# Minibinder design review: a bacterial NUDIX domain-containing protein

The target is a bacterial NUDIX domain-containing protein.

Target sequence: MKQNIHVVARAVVIDEGQILLCKTIGLSPDFFFLPGGHIEQNESAEQAVLRELKEESGFAFSIRRFLGCLEHSFEPGKNSICHSHECNLIFEAYSPAVRASQPIPQLEEQIELLWMPLVQLNNIDLRPEPFKTLVEKWLAQDMNQAFQSHMEYTK

Starting binder sequence: SMTRLEEFIQQLRDFAEYTDNPDARAEARAILARFENGDPNALYLLIMHYLRHRDDVRAIVAAVNQ

Predicted structure:
């Protein structure tokens, strides 16, 4: 069975010291991840992140800048031929309609969007885990951190 | 009455059973096997798989529930 590398475009959205996150609903325990999703055929990474943000929030966003890249794998289990390898392209985005002071409608059955104080990232189950420390480094424009590789030692 | 986790897992099982997309079927089955074996990363992978195929999953779930 063929394994694929998933190319994913994700957004960092900051307002009033808070970051916009997706949270799973009722999985016990739930976890968090950056909004965004898989890049589709014939779609740029910027188009993908904007499409996913509109699907997840109902509102249009704009790109401010590219923040960095994280390649990451989850160690395969005993039966793993599955998709555990991601290449994440991360963009800072904004919308005047999506603010930390206002509620965000729930448009998906399995996830909700919420605002999280940026200082709390290390205290939550954020996946992939390297984002817990990378987001702030990228926002500070630390060029030494722009490309990050957190791959399992499989070869 | 099922928990939300059980409902979500059942949706992915139904997707794997009835999708016409053989690659998506194979991926769903592989990730579900990781979940059944207690892999702590499996739920993240299942959520990502659901989001990638959300329209197809929703259509299949609606059809199964009729």
């Amino acid at each position: 069975m063929k394994q694929n590398i998933h190319v994913v475009a994700r957004a960092v959205v900051i307002d009033e010291g808070q970051i916009l996150l997706c949270k799973t609903i009722g999985l016990s325990p739930d976890f968090f991840f950056l909004p965004g999703g898989h890049i589709e055929q014939n779609e740029s990474a910027e188009q993908a992140v904007l499409r996913e943000l509109k699907e997840e929030s109902g509102f249009a966003f704009s790109i401010r800048r590219f923040l960095g890249c994280l390649e990451h794998s989850f160690e395969p289990g005993k039966n793993s031929i599955c998709h555990s390898h991601e290449c994440n392209l991360i963009f800072e985005a904004y919308s005047p309609a999506v603010r930390a002071s206002q509620p965000i409608p729930q448009l998906e059955e399995q996830i909700e969007l919420l605002w999280m104080p940026l200082v709390q990232l290390n205290n939550i189950d954020l996946r992939p885990e390297p984002f817990k420390t990378l987001v702030e480094k990228w926002l500070a424009q630390d060029m030494n951190q722009a490309f990050q590789s957190h791959m399992e030692y499989t070869k | 009455s099922m928990t939300r986790l059980e409902e979500f897992i059942q949706q992915l099982r139904d997707f794997a059973e009835y999708t016409d997309n053989p690659d998506a079927r194979a991926e769903a089955r592989a990730i579900l096997a990781r979940f059944e074996n207690g892999d702590p990363n499996a739920l993240y992978l299942l959520i990502m798989h659901y989001l990638r195929h959300r329209d197809d999953v929703r259509a299949i779930v609606a059809a199964v529930n009729q």

All structures and binding effects here come from computation rather than measurement.

## 1. N41->I/M48->F

On binder helix 3, N41 rests against target F74, and M48 against target F33. The mutant is predicted to fall far short of the starting design, which remains the running best. No reliable binding mode emerges, so neither substitution can be singled out.

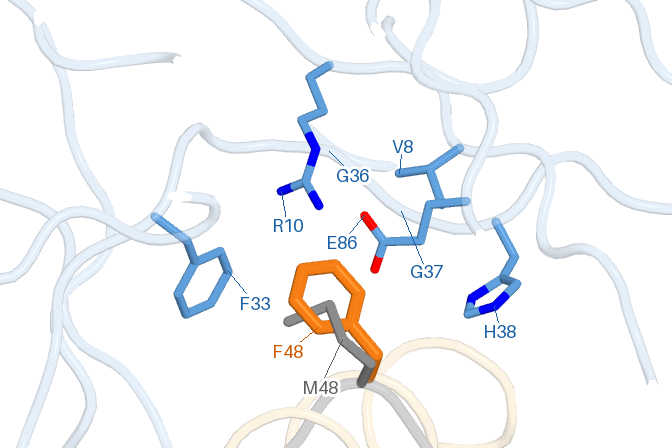
M48->F near target R10, F33 and E86, with the old side chain gray, the new one orange and target residues blue. Throughout, dashed lines are the polar contacts of just the one model drawn; the text follows the consensus of the predictions, so the two can differ.

## 2. A30->T/R52->F

Binder A30, on helix 2, touches target C82, while R52, on helix 3, lies against target H38. Taken together, the substitutions appear to strongly disfavor predicted binding. The binder cannot be placed with confidence, leaving the cause unexplained.

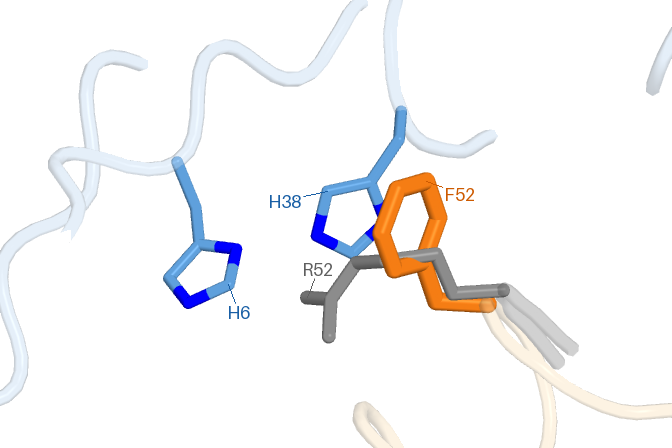
R52->F beside target H6 and H38.

## 3. E27->L/M48->F

Binder E27, on helix 2, grazes target N4 and H6, and M48 contacts target F33. The pair pushes predicted binding sharply downward, with no dependable pose. Both mutants carrying F48 fare badly, suggesting that a rigid ring fits poorly here, though neither isolates it.

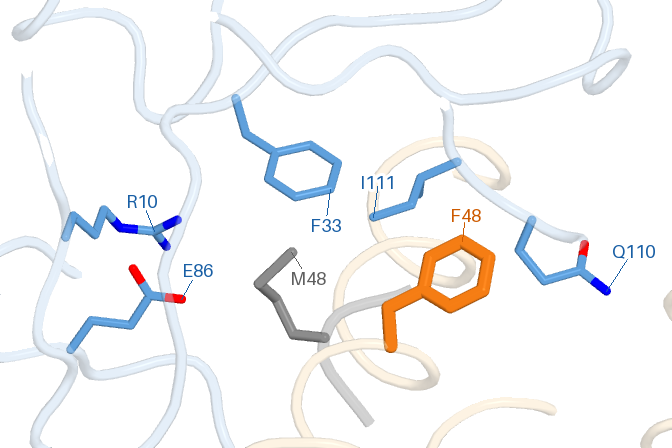
M48->F overlaid on the earlier pose, near target R10, F33 and E86.

## 4. R4->Y/R54->E

Binder R4, on helix 1, hydrogen-bonds to the backbone of target I25 and E109. Binder R54, on helix 3, forms salt bridges with target E52, E55 and E108. This mutant is predicted to greatly underperform the running best. Its placement is uncertain, but a glutamate facing three carboxylates would plausibly be repelled.

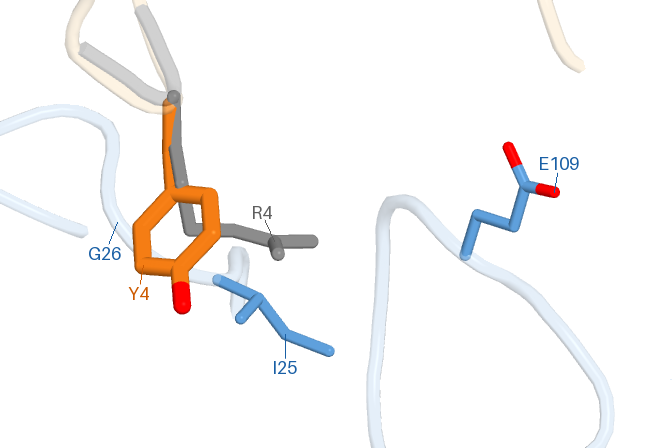
R4->Y overlaid on the earlier pose, near target I25, G26 and E109.

## 5. F8->V/N37->W

Binder F8, on helix 1, sits against target L27 and Q110, while N37, on helix 2, only brushes target N79. In the model, the combination appears to heavily disfavor binding. No convincing complex forms; lost aromatic packing or the added tryptophan bulk could be responsible.

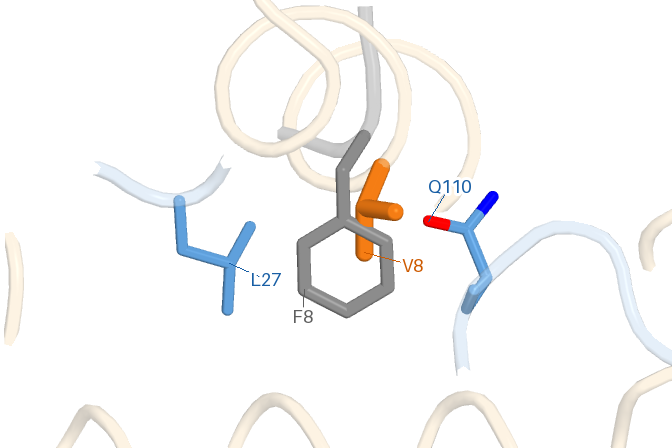
F8->V overlaid on the earlier pose, near target L27 and Q110.

## 6. M48->Q/R58->K

On binder helix 3, M48 touches target F33 and R58 pairs with target E108. These substitutions push predicted binding upward, and the mutant becomes the running best.

Binder Q48 now hydrogen-bonds to target R10, while K58 keeps the salt bridge. Binder L43 and L51 also gain packing against target F31 and E108, respectively. Glutamine has roughly methionine's reach and adds an amide oxygen suited to arginine, making it the likelier contributor, although the pair is not separated.

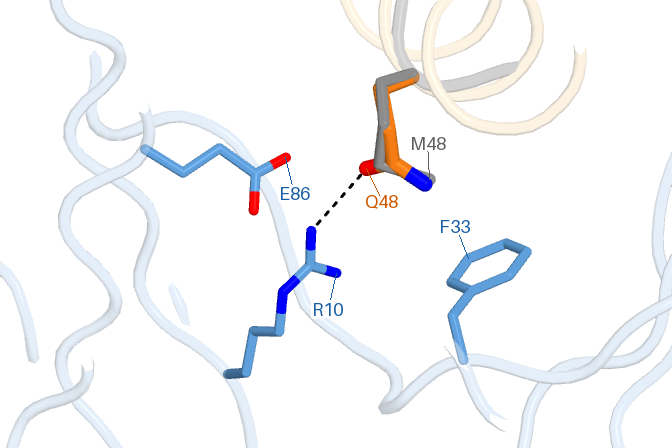
M48->Q among target R10, F33 and E86.

## 7. L5->E/R52->K

Binder L5, on helix 1, leans on target L27. Binder R52 at this stage hydrogen-bonds to target H6 and contacts target H38. The mutant is predicted to outperform the running best by a wide margin and replaces it, carrying Q48 and K58 along.

Binder E5 retains the contact with target L27, adding a backbone-to-backbone hydrogen bond with target G26 and a bond to the backbone of target S28. Binder K52 keeps only the contact with target H38. Elsewhere, binder L43 shifts from target F31 to L27, and binder Y50 releases target E108. Firmer anchoring of the target loop may explain the gain, but either substitution could contribute.

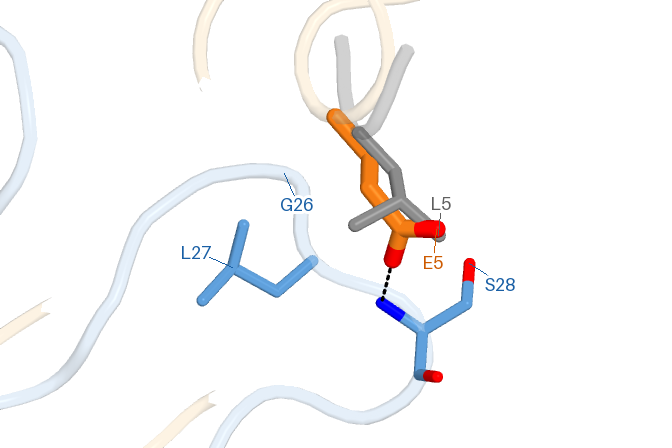
L5->E beside target G26, L27 and S28.

## 8. P40->Y/Y44->W

The backbone of binder loop residue P40 hydrogen-bonds to target R127. Binder Y44, on helix 3, bonds to target R10 and E86 while nestling among target F31, F74, R127 and P128. Together, the substitutions appear to disfavor predicted binding. Y40 still bonds to target R127, and W44 packs broadly but loses both hydrogen bonds, suggesting that a larger ring cannot replace the tyrosine hydroxyl.

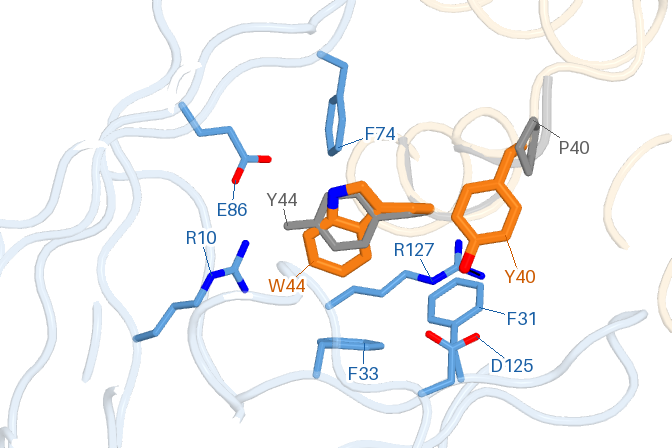
P40->Y/Y44->W among target R10, F31, F74, E86 and R127.

## 9. R34->Y/N41->D

Binder R34, on helix 2, hydrogen-bonds to the backbone of target E75 and C82, and N41 touches target F74. The pair drives predicted binding steeply downward, with no trustworthy pose. Tyrosine probably cannot reproduce arginine's backbone bonds, and aspartate may pay a price for placing charge beside a nonpolar ring.

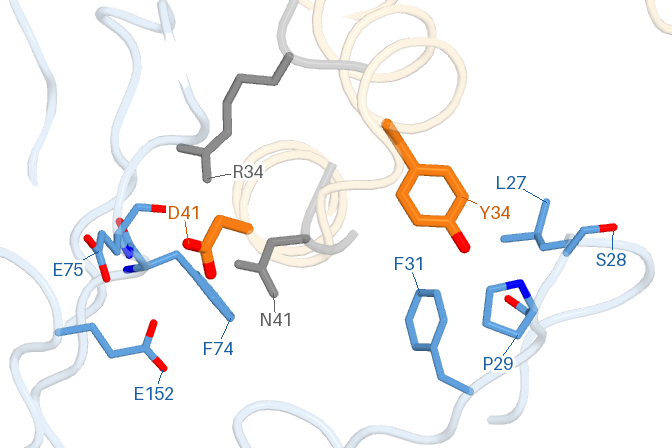
R34->Y/N41->D overlaid on the earlier pose, with target F31, F74 and E75.

## 10. F8->D/Y44->E

Binder F8 now packs against target Q110, while Y44 links target R10 and E86. This mutant is predicted to trail the running best badly. D8 hardly reaches the target, and E44 loses both hydrogen bonds, retaining only packing with target F31 and R127. A carboxylate likely suits this aromatic pocket poorly, especially near target E86. A new salt bridge from binder R4 to target E109 does not compensate.

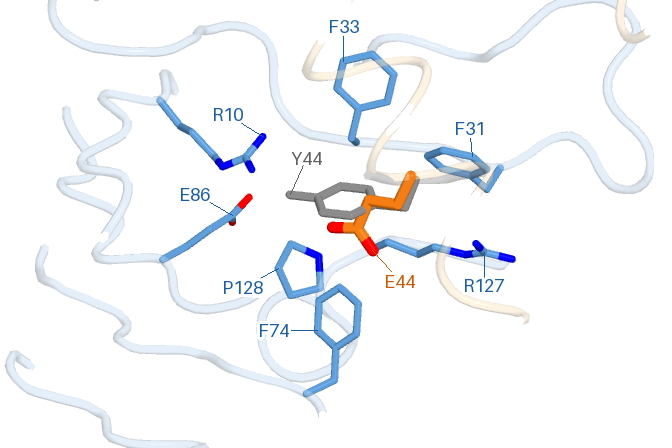
Y44->E among target R10, F31, F74, E86 and R127.

## 11. R34->F/R54->N

Binder R34 holds the target backbone at E75 and C82, while R54 now engages target E52, E55, E56 and E108. Replacing both appears to strongly disfavor computed binding. The pose is unresolved, but the chemistry suggests two losses: phenylalanine's side chain cannot donate hydrogen bonds, and asparagine offers no positive charge.

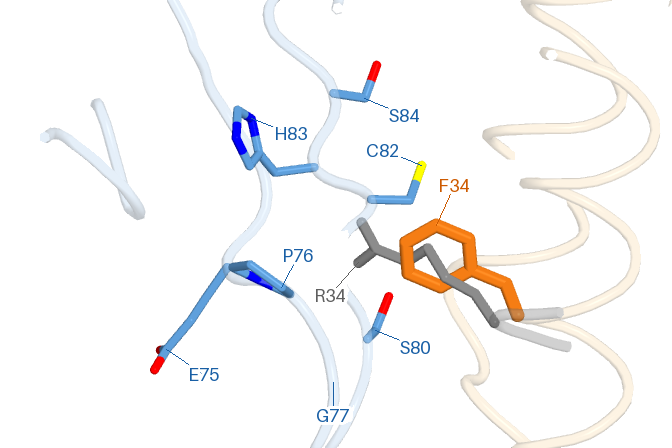
R34->F overlaid on the earlier pose, near target E75, P76, S80 and C82.

## 12. I31->V/R54->Y

Binder I31, on helix 2, skims target C82, and R54 faces the target's glutamate cluster. The pair sends predicted binding far downward, without a credible complex. Every mutant replacing R54 fares very poorly, which points to a need for its charge, although each carries a second substitution.

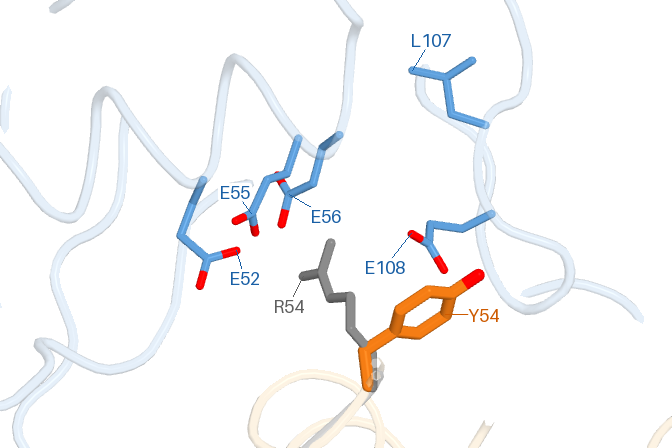
R54->Y overlaid on the earlier pose, near target E52, E55, E56 and E108.

## 13. S1->G/K52->H

The binder's terminal S1 makes no lasting target contact, and K52 lies against target H38. The mutant is predicted to perform like the running best, which is retained. H52 keeps the same contact, so this position seems not to require lysine specifically.

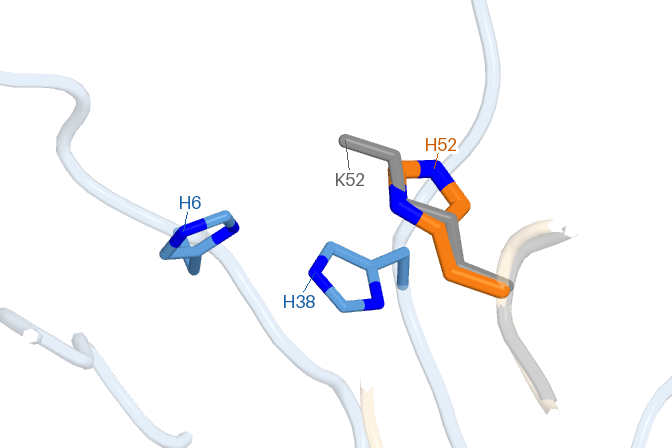
K52->H beside target H6 and H38.

## 14. A30->Y/D39->E

Binder A30 now only brushes target C82, and binder loop residue D39 grazes target E75 and G77. Jointly, the substitutions appear to disfavor modelled binding. Y30 packs against target M1 and C82 and bonds to the latter's backbone, while E39 bonds to the backbone of target G77. These added contacts do not explain the decline.

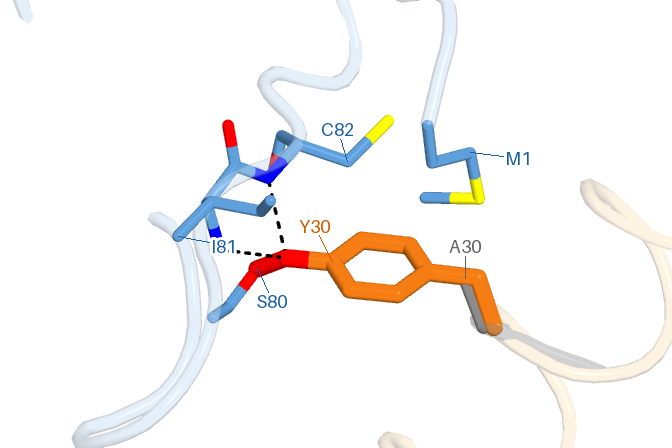
A30->Y near target M1, S80, I81 and C82.

## 15. Y44->I/L45->A

Binder Y44 bonds to target R10 and E86, and its helix neighbor L45 covers target F74 and S84. The pair pushes predicted binding sharply downward, and no reliable pose remains. Smaller side chains probably leave the aromatic patch underfilled, besides removing the hydroxyl.

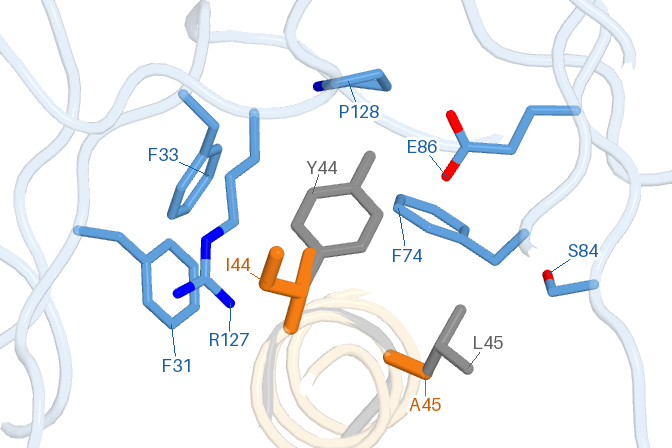
Y44->I/L45->A overlaid on the earlier pose, near target F31, F74, S84 and E86.

## 16. R34->F/I47->N

Binder R34 bonds to the target backbone, while I47, on helix 3, fits among target T24, L27, F31 and F33. This mutant is predicted to rank far below the running best, and its placement is unclear. Asparagine likely suits that hydrophobic patch poorly, but other mutants lacking R34 also fall steeply, so the share due to I47->N is unknown.

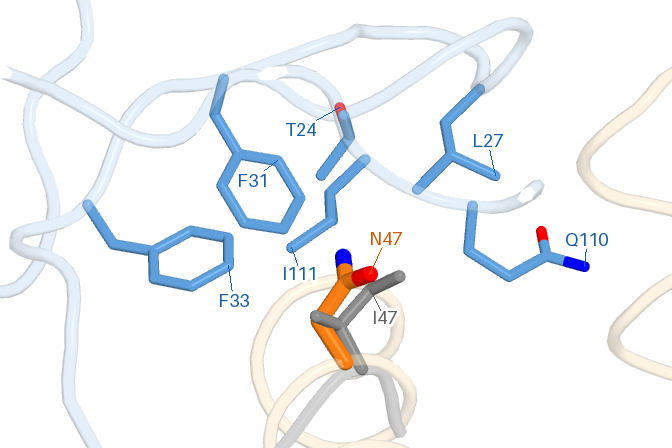
I47->N overlaid on the earlier pose, near target T24, L27, F31 and F33.

## 17. Q11->H/E27->T

Binder Q11, on helix 1, lightly touches target E109 and Q110, while E27 now hydrogen-bonds to target H6. As a pair, the substitutions appear to disfavor predicted binding. H11 has no persistent contact, and T27 rests against target H83 instead. Losing the bond to target H6 may matter, even though binder Y50 gains one to target E108.

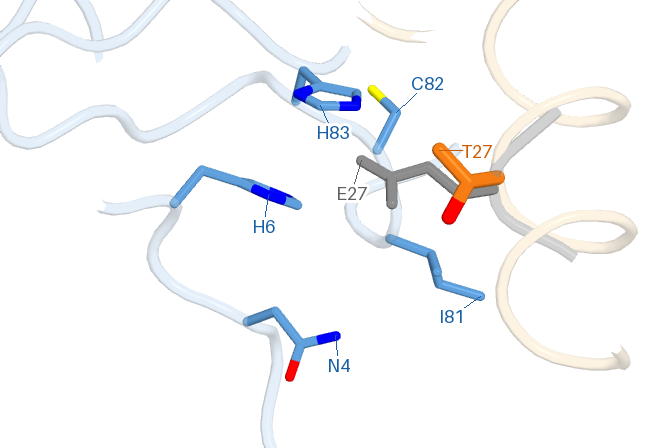
E27->T near target N4, H6 and H83.

## 18. E5->N/L45->S

Binder E5 grips the target loop from G26 to S28, and L45 contacts target F74 and S84. The pair pushes predicted binding far downward. N5 preserves the loop bonds, whereas S45 leaves target F74 and scarcely meets target S84. Binder R34 also loses its bond to target E75. Lost leucine packing seems the likelier cause, though the charge at binder position 5 may also count.

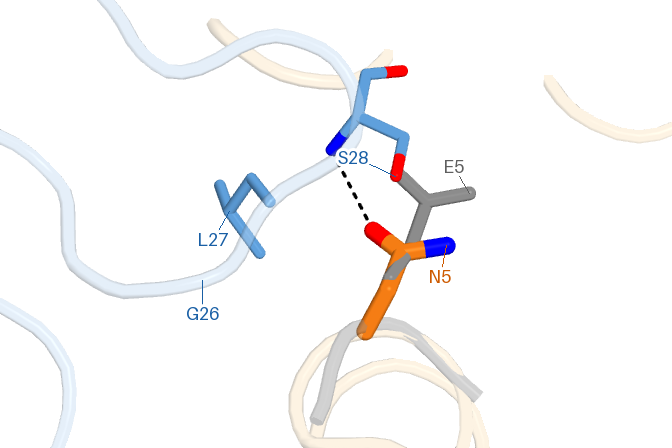
E5->N beside target G26, L27 and S28.

## The overall best and what the target wants

Mutant 7 is the overall best, carrying L5->E/M48->Q/R52->K/R58->K. It is predicted to bind far better than the start, with a confidently modelled interface.

Final sequence: SMTREEEFIQQLRDFAEYTDNPDARAEARAILARFENGDPNALYLLIQHYLKHRDDVKAIVAAVNQ

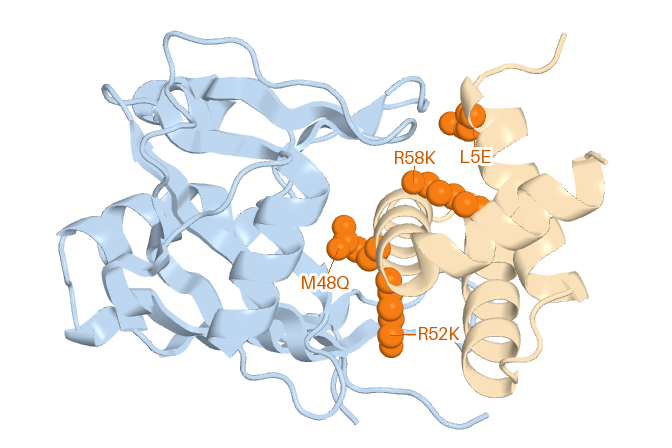
The final complex, with the target pale blue, the binder pale orange and side chains that differ from the start as orange spheres.

The predictions favor an interface centered on binder helix 3, though paired substitutions make each position's role an inference. Y44 supplies a ring for the target's aromatic pocket and a hydroxyl for target R10 and E86. Hydrophobic L45 and I47 cover the target's phenylalanines, Q48 offers an amide to target R10, and positive R54 meets the target's glutamate cluster, supported by K58. Binder position 52 accepts lysine or histidine.

Around that core, the predictions favor binder E5 and R34 bonding to the backbone of target loops, F8 packing against target Q110, and E27 reaching target H6. They argue against replacing Y44, putting aromatic rings at binder positions 34 or 48, making 45 or 47 small or polar, and neutralizing or reversing the charge at 54. Extra contacts at the rim do not by themselves improve predicted binding.